Biochemist: The target is a plasmid stabilization protein from Burkholderiaceae, possibly just one domain of it: MIVRLSDLAIAELEAIADYIARDNPRRVMTFVREIRDKCVSLAEMPFAFPLVPRFERHGVRHRVYGNYQIFYRIVGDPPTQIDVLHVLHGARDYAAVLF

The starting binder is a nanobody, numbered sequentially along its chain: QVQLVESGGGLVQAGGSLRLSCAVSGRTLFIHEMGWFRQAPGKEREFVAGILWSDGSTYVADSAKGRFTISRDNAKNSVYLQMDSLKPEDTALYYCAASTNIGRPVSVSASDYNYWGQGTQVTVSS

Structure prediction before any mutation:
Amino acid sequence: MIVRLSDLAIAELEAIADYIARDNPRRVMTFVREIRDKCVSLAEMPFAFPLVPRFERHGVRHRVYGNYQIFYRIVGDPPTQIDVLHVLHGARDYAAVLF
Amino acid sequence: QVQLVESGGGLVQAGGSLRLSCAVSGRTLFIHEMGWFRQAPGKEREFVAGILWSDGSTYVADSAKGRFTISRDNAKNSVYLQMDSLKPEDTALYYCAASTNIGRPVSVSASDYNYWGQGTQVTVSS
Repeated sequence: MIVRLSDLAIAELEAIADYIARDNPRRVMTFVREIRDKCVSLAEMPFAFPLVPRFERHGVRHRVYGNYQIFYRIVGDPPTQIDVLHVLHGARDYAAVLF
Repeated sequence: QVQLVESGGGLVQAGGSLRLSCAVSGRTLFIHEMGWFRQAPGKEREFVAGILWSDGSTYVADSAKGRFTISRDNAKNSVYLQMDSLKPEDTALYYCAASTNIGRPVSVSASDYNYWGQGTQVTVSS
């Protein structure tokens, strides 16, 4: 099973990495490794995390990672792919971004 | 954004060797794998060789196995394709490609690669 990072998710992750790099460049590589590990675990347990409220019919799920949320969708039945749609700060109004 | 620039192509006699280089620049932090593809006139783009960022593991297409070697130099942000024992059938436009997709070793499908170079021509004369 493959995990696809959307163009938006990549841009969001790179912006987070740029922010981290301003104060602590060494933590950028740790952040990258942690995100990759979280994505691998989504492929291993695609249904482990809850559907996003108000987006249940769209199949959007979310996983908390530190101060961020990883928003994803499962593709295929049986599952063949995970689409990571966004990686957002936990305080943001994700409803405005997801629609 | 990621930029890929290939170099090292040219004209070579059958049995000869070439080394292709791919310089990688821009936002490379989330690149997971790199690969080489080729396209001969009138044919589909085909996988040649690929390499994973994480452990350096490689996969080479059967048509090139034993003759081509993919490698990388992380300090130079570069990927190489050493091509030995070249045949006229190896004549093609060679592309460097990169992917941010996660969850498998080297992908052989062009549709799994997000970023592409412009290509470098390799011509093998008999």

Structural biologist: Every structure and outcome here comes from prediction rather than from measurement.

Biochemist: In the first trial, does H to N at position 32 of the binder tend to improve or spoil binding?

Structural biologist: It is predicted to improve it, and this design becomes the baseline. Both residues, in CDR1, only graze target R36. The smaller amide may sit more comfortably beside an arginine, but the contacts show no clear reason.

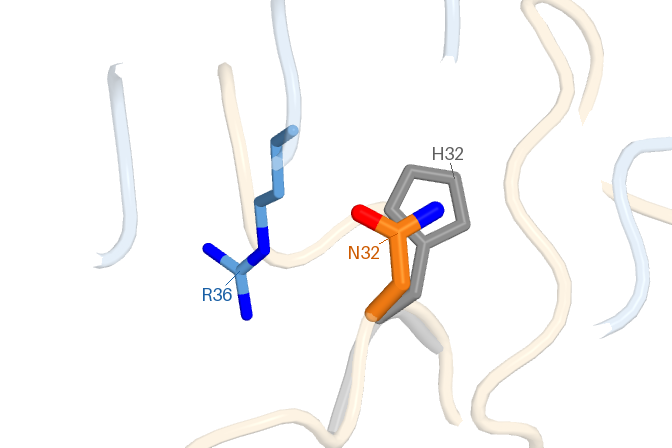
H to N at position 32 near target R36, with the old side chain gray, the new one orange and the target blue. In every panel, a dashed line is a polar contact in that particular model; the text goes by what most predictions agree on, which may be fewer bonds.

Biochemist: Do F to Y at position 30 and I to S at 31 make the association less stable?

Structural biologist: Yes, far less stable in the prediction, with no reliable binding arrangement. In the baseline, F30 rests against target L13, E14, F31 and V32, while I31 has a backbone hydrogen bond to target R36. A tyrosine hydroxyl may suit that largely greasy patch poorly, though either replacement could be responsible.

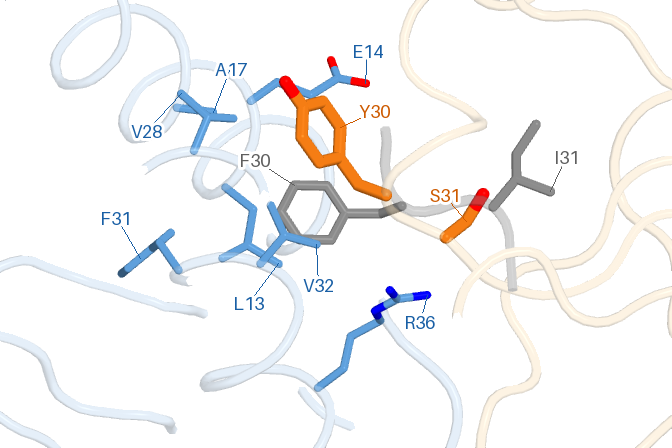
F to Y at 30 and I to S at 31, with target L13, F31, V32 and R36.

Biochemist: How is recognition affected by R to I at position 27, T to S at 28, L to G at 29 and Y to H at 115?

Structural biologist: Predicted recognition suffers badly, and the binder cannot be placed with confidence. R27 lies against target E14, and L29 covers target V28 and V32, whereas T28 and Y115 hardly reach the target. Losing the arginine's charge and the leucine's nonpolar bulk is a plausible cause.

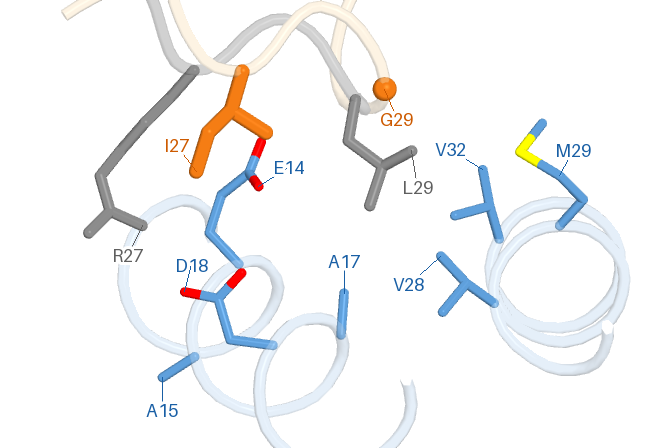
R to I at 27 and L to G at 29, overlaid on the earlier pose, with target E14, D18, V28 and V32.

Biochemist: What is your verdict on W to T at position 53 with G to S at 103: help, hindrance or neither?

Structural biologist: A large predicted help, and both carry forward. In CDR2, W53 has no lasting contact, while T53 brushes target R36 and the neighbouring S54 now settles against that arginine. In CDR3, S103 extends a faint contact with target M1 to I2. Removing the bulky ring may let CDR2 approach, but the two effects cannot be separated.

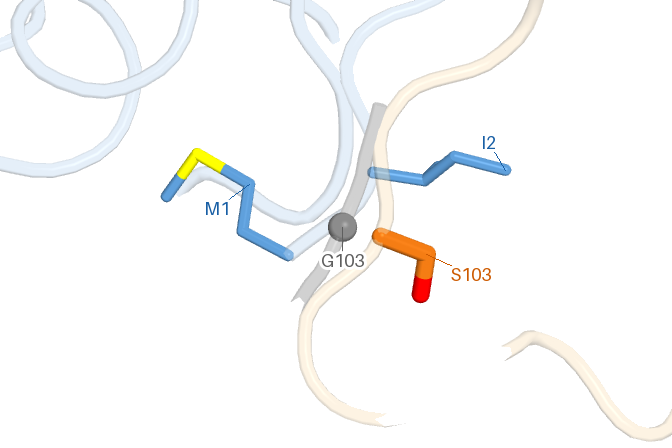
G to S at 103, with target M1 and I2.

Biochemist: With F to T at position 30, T to N at 100 and N to E at 101, would the binder lose grip?

Structural biologist: Yes, its predicted grip loosens sharply, leaving no dependable pose. Baseline F30 meets target L13, E14 and V32, T100 meets target I10, and N101 lies along target I2 and R4. All three replacements increase polarity, which probably suits these partly hydrophobic surfaces poorly.

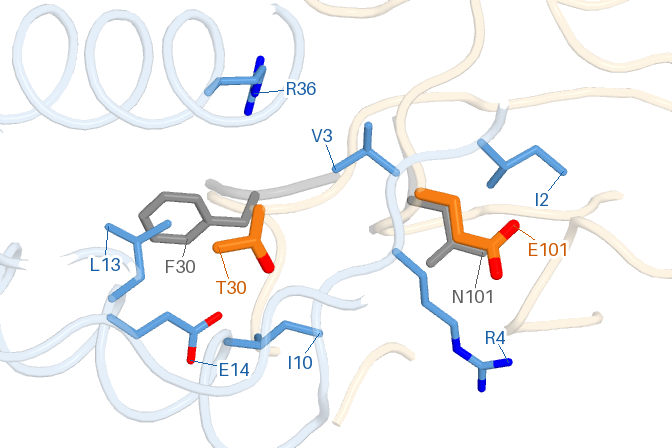
F to T at 30 and N to E at 101, with target I2, R4, L13 and E14.

Biochemist: Does S to R at position 109 improve or spoil binding?

Structural biologist: It seems to do neither in the prediction, so the baseline stays. Neither residue makes a persistent contact from this part of CDR3, so the added charge apparently finds no partner.

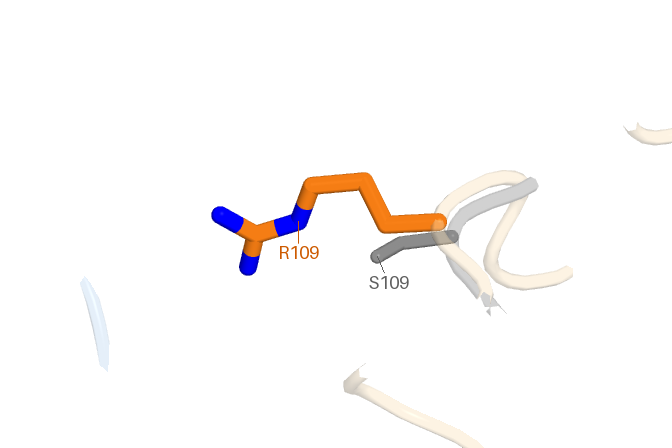
S to R at 109, with no target residue near enough to draw.

Biochemist: Do S to W at position 54, D to N at 55 and N to Q at 114 destabilize the association?

Structural biologist: No, the modelled association becomes more stable, giving a new baseline. W54 leans on target R36 as serine does, and an aromatic ring can stack well against arginine. Positions 55 and 114 remain out of steady contact. Meanwhile, S103 takes over from binder D112 against target I2. No single replacement can claim the gain.

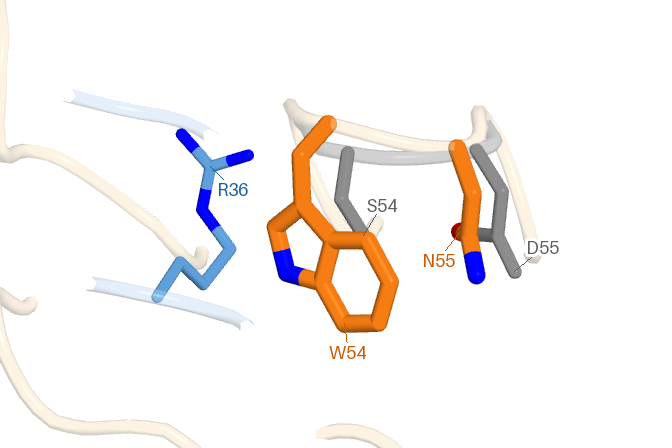
S to W at 54 and D to N at 55, with target R36.

Biochemist: What happens to recognition with E to Q at position 33, W to S at 54, N to V at 101 and D to N at 112?

Structural biologist: Predicted recognition improves, and all four enter the baseline. V101 gives up asparagine's contact with target R4 but keeps I2, a natural hydrophobic partner on the target's strand. N112 hydrogen-bonds to R4, where D112 only skims I2. Position 33 stays clear of the target. The restored S54 still meets target R36, so tryptophan appears dispensable there.

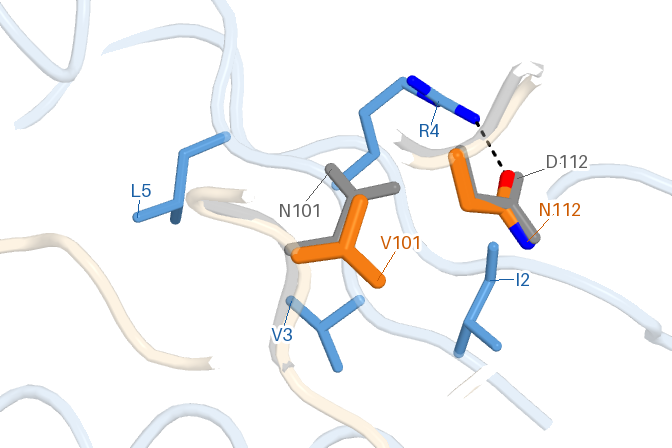
N to V at 101 and D to N at 112, with target I2 and R4.

Biochemist: Are V to T at position 101, P to R at 105, N to D at 112 and Y to W at 113 a help or a hindrance?

Structural biologist: Neither, really, by prediction, and none is kept. T101, shaped like valine, still covers target I2, while positions 105 and 113 have no stable contact. The hydrogen bond from 112 to target R4 disappears, and S103 leaves I2. However, binder R104 gains a salt bridge with target E44, and F30 reaches target F31. These gains and losses may cancel.

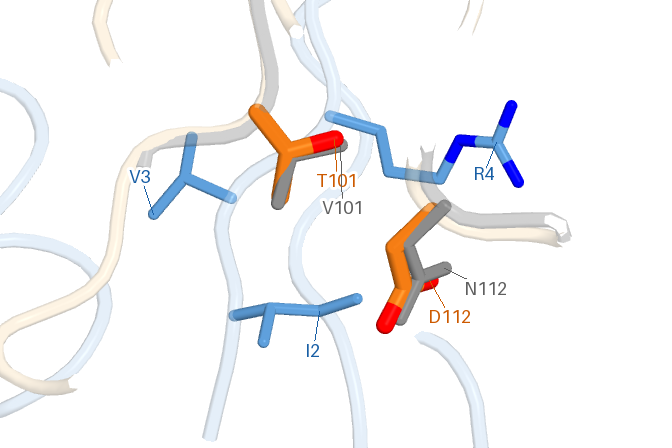
V to T at 101 and N to D at 112, with target I2 and R4.

Biochemist: Would L to Q at position 29, F to L at 30 and S to M at 54 cost the binder grip?

Structural biologist: Yes, its grip is expected to loosen, so the baseline stands. L29 nestles against target V28, M29 and V32, whereas polar Q29 only grazes V32 and R36. L30 keeps target L13 and V32, trading E14 for I10. M54 adds target R33, and binder N32 closes on target R36, but these gains apparently fail to offset the weaker hydrophobic cover.

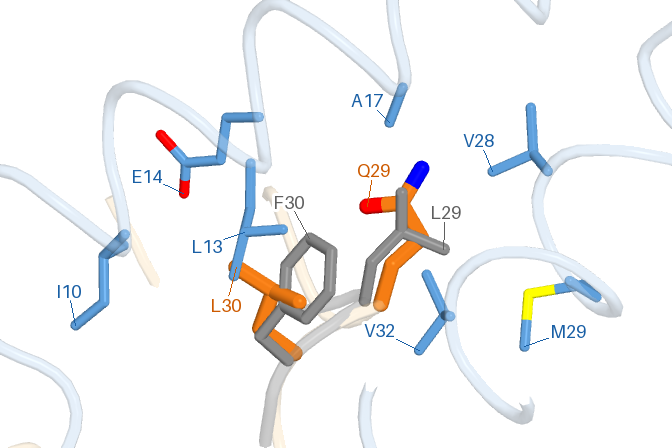
F to L at 30 and L to Q at 29, with target L13, V28, M29 and V32.

Biochemist: Do R to H at position 27, S to Q at 54, T to I at 100 and I to T at 102 improve or spoil binding?

Structural biologist: They spoil predicted binding severely, and no trustworthy complex emerges. Baseline R27 forms salt bridges with target E14 and D18, which mostly neutral histidine would struggle to maintain. I102 pairs its backbone with target V3 and presses against target R36 and C39, where threonine offers less nonpolar surface. The replacements at 54 and 100, facing target R36 and I10, may also contribute.

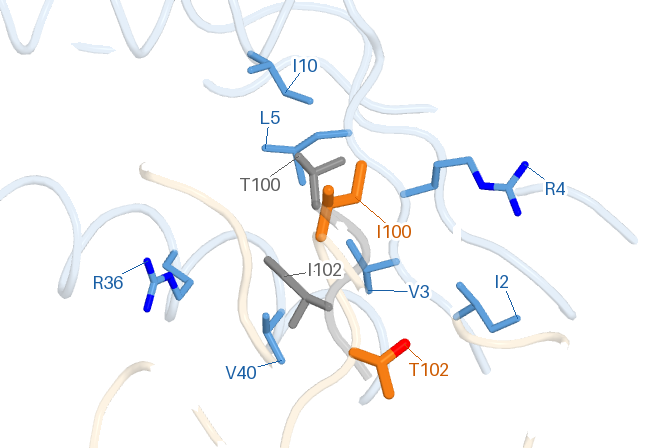
I to T at 102 and T to I at 100, with target V3, I10 and R36.

Biochemist: Do V to E at position 101 and I to W at 102 make the association less stable?

Structural biologist: Yes, much less stable as modelled, despite attractive contacts. E101 keeps target I2 and forms a salt bridge with R4. W102 preserves the backbone bond to target V3 and adds L5, I35 and V40 to its neighbours. The contacts don't explain the loss, although the ring might crowd this space between strand and helix.

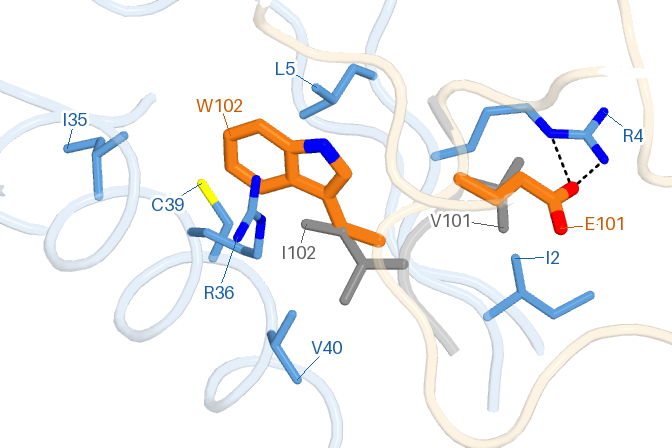
I to W at 102 and V to E at 101, with target R4, L5, I35 and V40.

Biochemist: How well is the target recognised after L to M at position 29, V to P at 101 and S to T at 103?

Structural biologist: Computed recognition suffers greatly, with no convincing placement. Baseline V101 and S103 both touch target I2, flanking the backbone bond at 102. Proline could distort that stretch, though flexible methionine may also fit target V28, M29 and V32 less well than leucine.

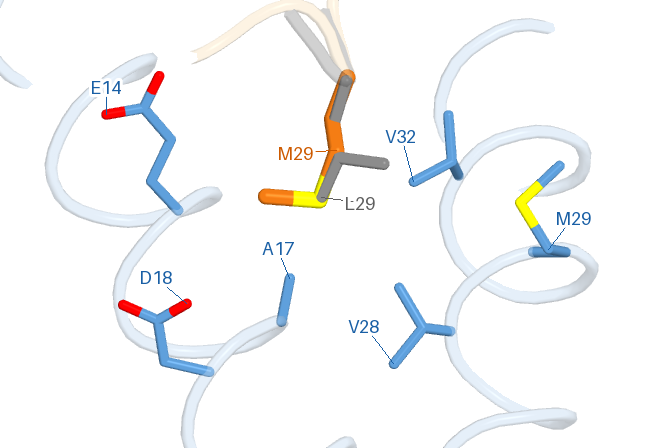
L to M at 29, with target V28, M29 and V32.

Biochemist: What is your verdict on R to N at position 27, L to Y at 29, I to L at 31 and S to R at 103?

Structural biologist: A major predicted hindrance. N27 still touches target E14, but the salt bridges to E14 and D18 vanish. Y29 trades target M29 for A17, while 31 still skims target R36 and 103 still meets target I2. F30 gains target F31 and V101 gains target R4, yet the missing charge pairing may outweigh them.

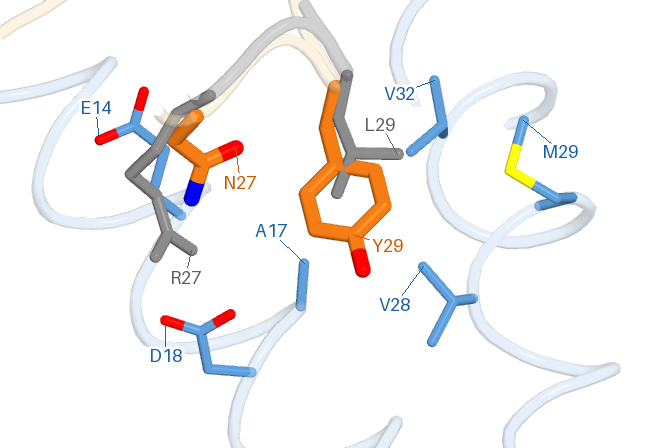
L to Y at 29 and R to N at 27, with target E14, A17, D18 and V28.

Biochemist: With T to L at position 53, T to R at 100, I to V at 102 and N to D at 112, would the grip weaken?

Structural biologist: Yes, the modelled grip loosens, even though R100 forms a salt bridge with target D7, and D112 with target R4. L53 loses threonine's light touch on target R36, and the shorter V102 exchanges R36 for target V40. Reduced contact with that arginine may matter, and exposed salt bridges often add little.

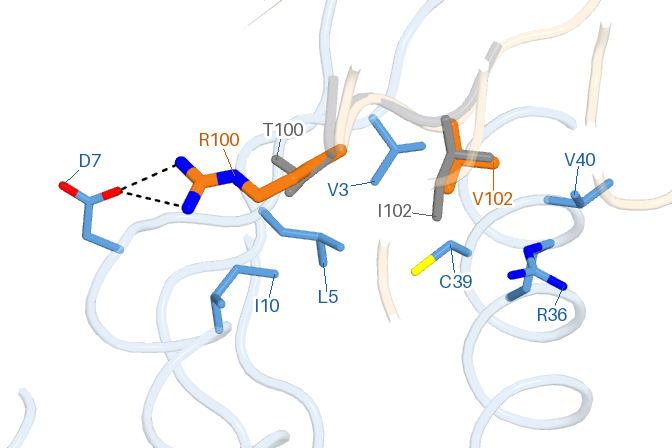
I to V at 102 and T to R at 100, with target D7, R36 and V40.

Biochemist: Do R to S at position 27, T to Q at 53, I to L at 102 and R to K at 104 improve or spoil binding?

Structural biologist: They are predicted to spoil it badly. S27 cannot maintain the salt bridges to target E14 and D18. L102 keeps its backbone bond but leaves target R36 and C39 for V3, L5 and V40. Q53 and S54 lose target R36, K104 loses target V40, and L29 loses target V28. New contacts around the target's strand apparently cannot compensate for the losses along its helices.

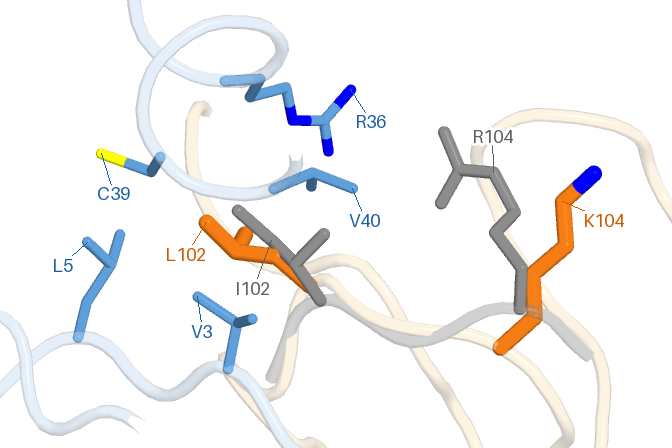
I to L at 102 and R to K at 104, with target L5, R36, C39 and V40.

Biochemist: Which design is best overall?

Structural biologist: The baseline from trial eight, predicted to bind far better than the start, with a confidently modelled interface. It carries N32, Q33, T53, N55, V101, S103, N112 and Q114: QVQLVESGGGLVQAGGSLRLSCAVSGRTLFINQMGWFRQAPGKEREFVAGILTSNGSTYVADSAKGRFTISRDNAKNSVYLQMDSLKPEDTALYYCAASTVISRPVSVSASNYQYWGQGTQVTVSS

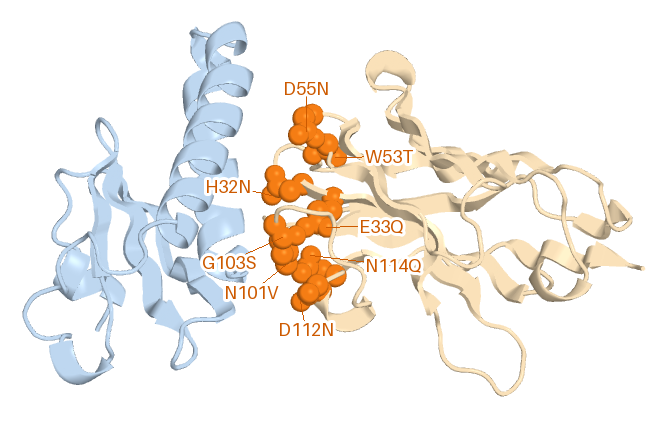
The final complex, with the target pale blue, the binder pale orange and side chains differing from the start as orange spheres.

Biochemist: So what does this target want from a binder?

Structural biologist: In CDR1, the predictions favor a positive R27 facing target E14 and D18, with hydrophobic L29 and F30 covering the helical surface around target L13, V28, M29 and V32. Around target R36, they favor compact polar residues: a hydrogen-bonding N32, with T53 and S54, although 54 also accepts tryptophan.

In CDR3, they favor I102, with its backbone paired to target V3 and its side chain against R36 and C39. Small residues at 101 and 103 cover target I2, T100 meets I10, R104 meets V40, and N112 hydrogen-bonds to R4.

They argue against removing the charge at 27, making 29 or 30 more polar, reshaping 102, or putting glutamate or proline at 101. Those replacements all come in combinations, so individual blame remains uncertain. Extra contacts or salt bridges do not reliably improve predicted binding when these anchors are disturbed.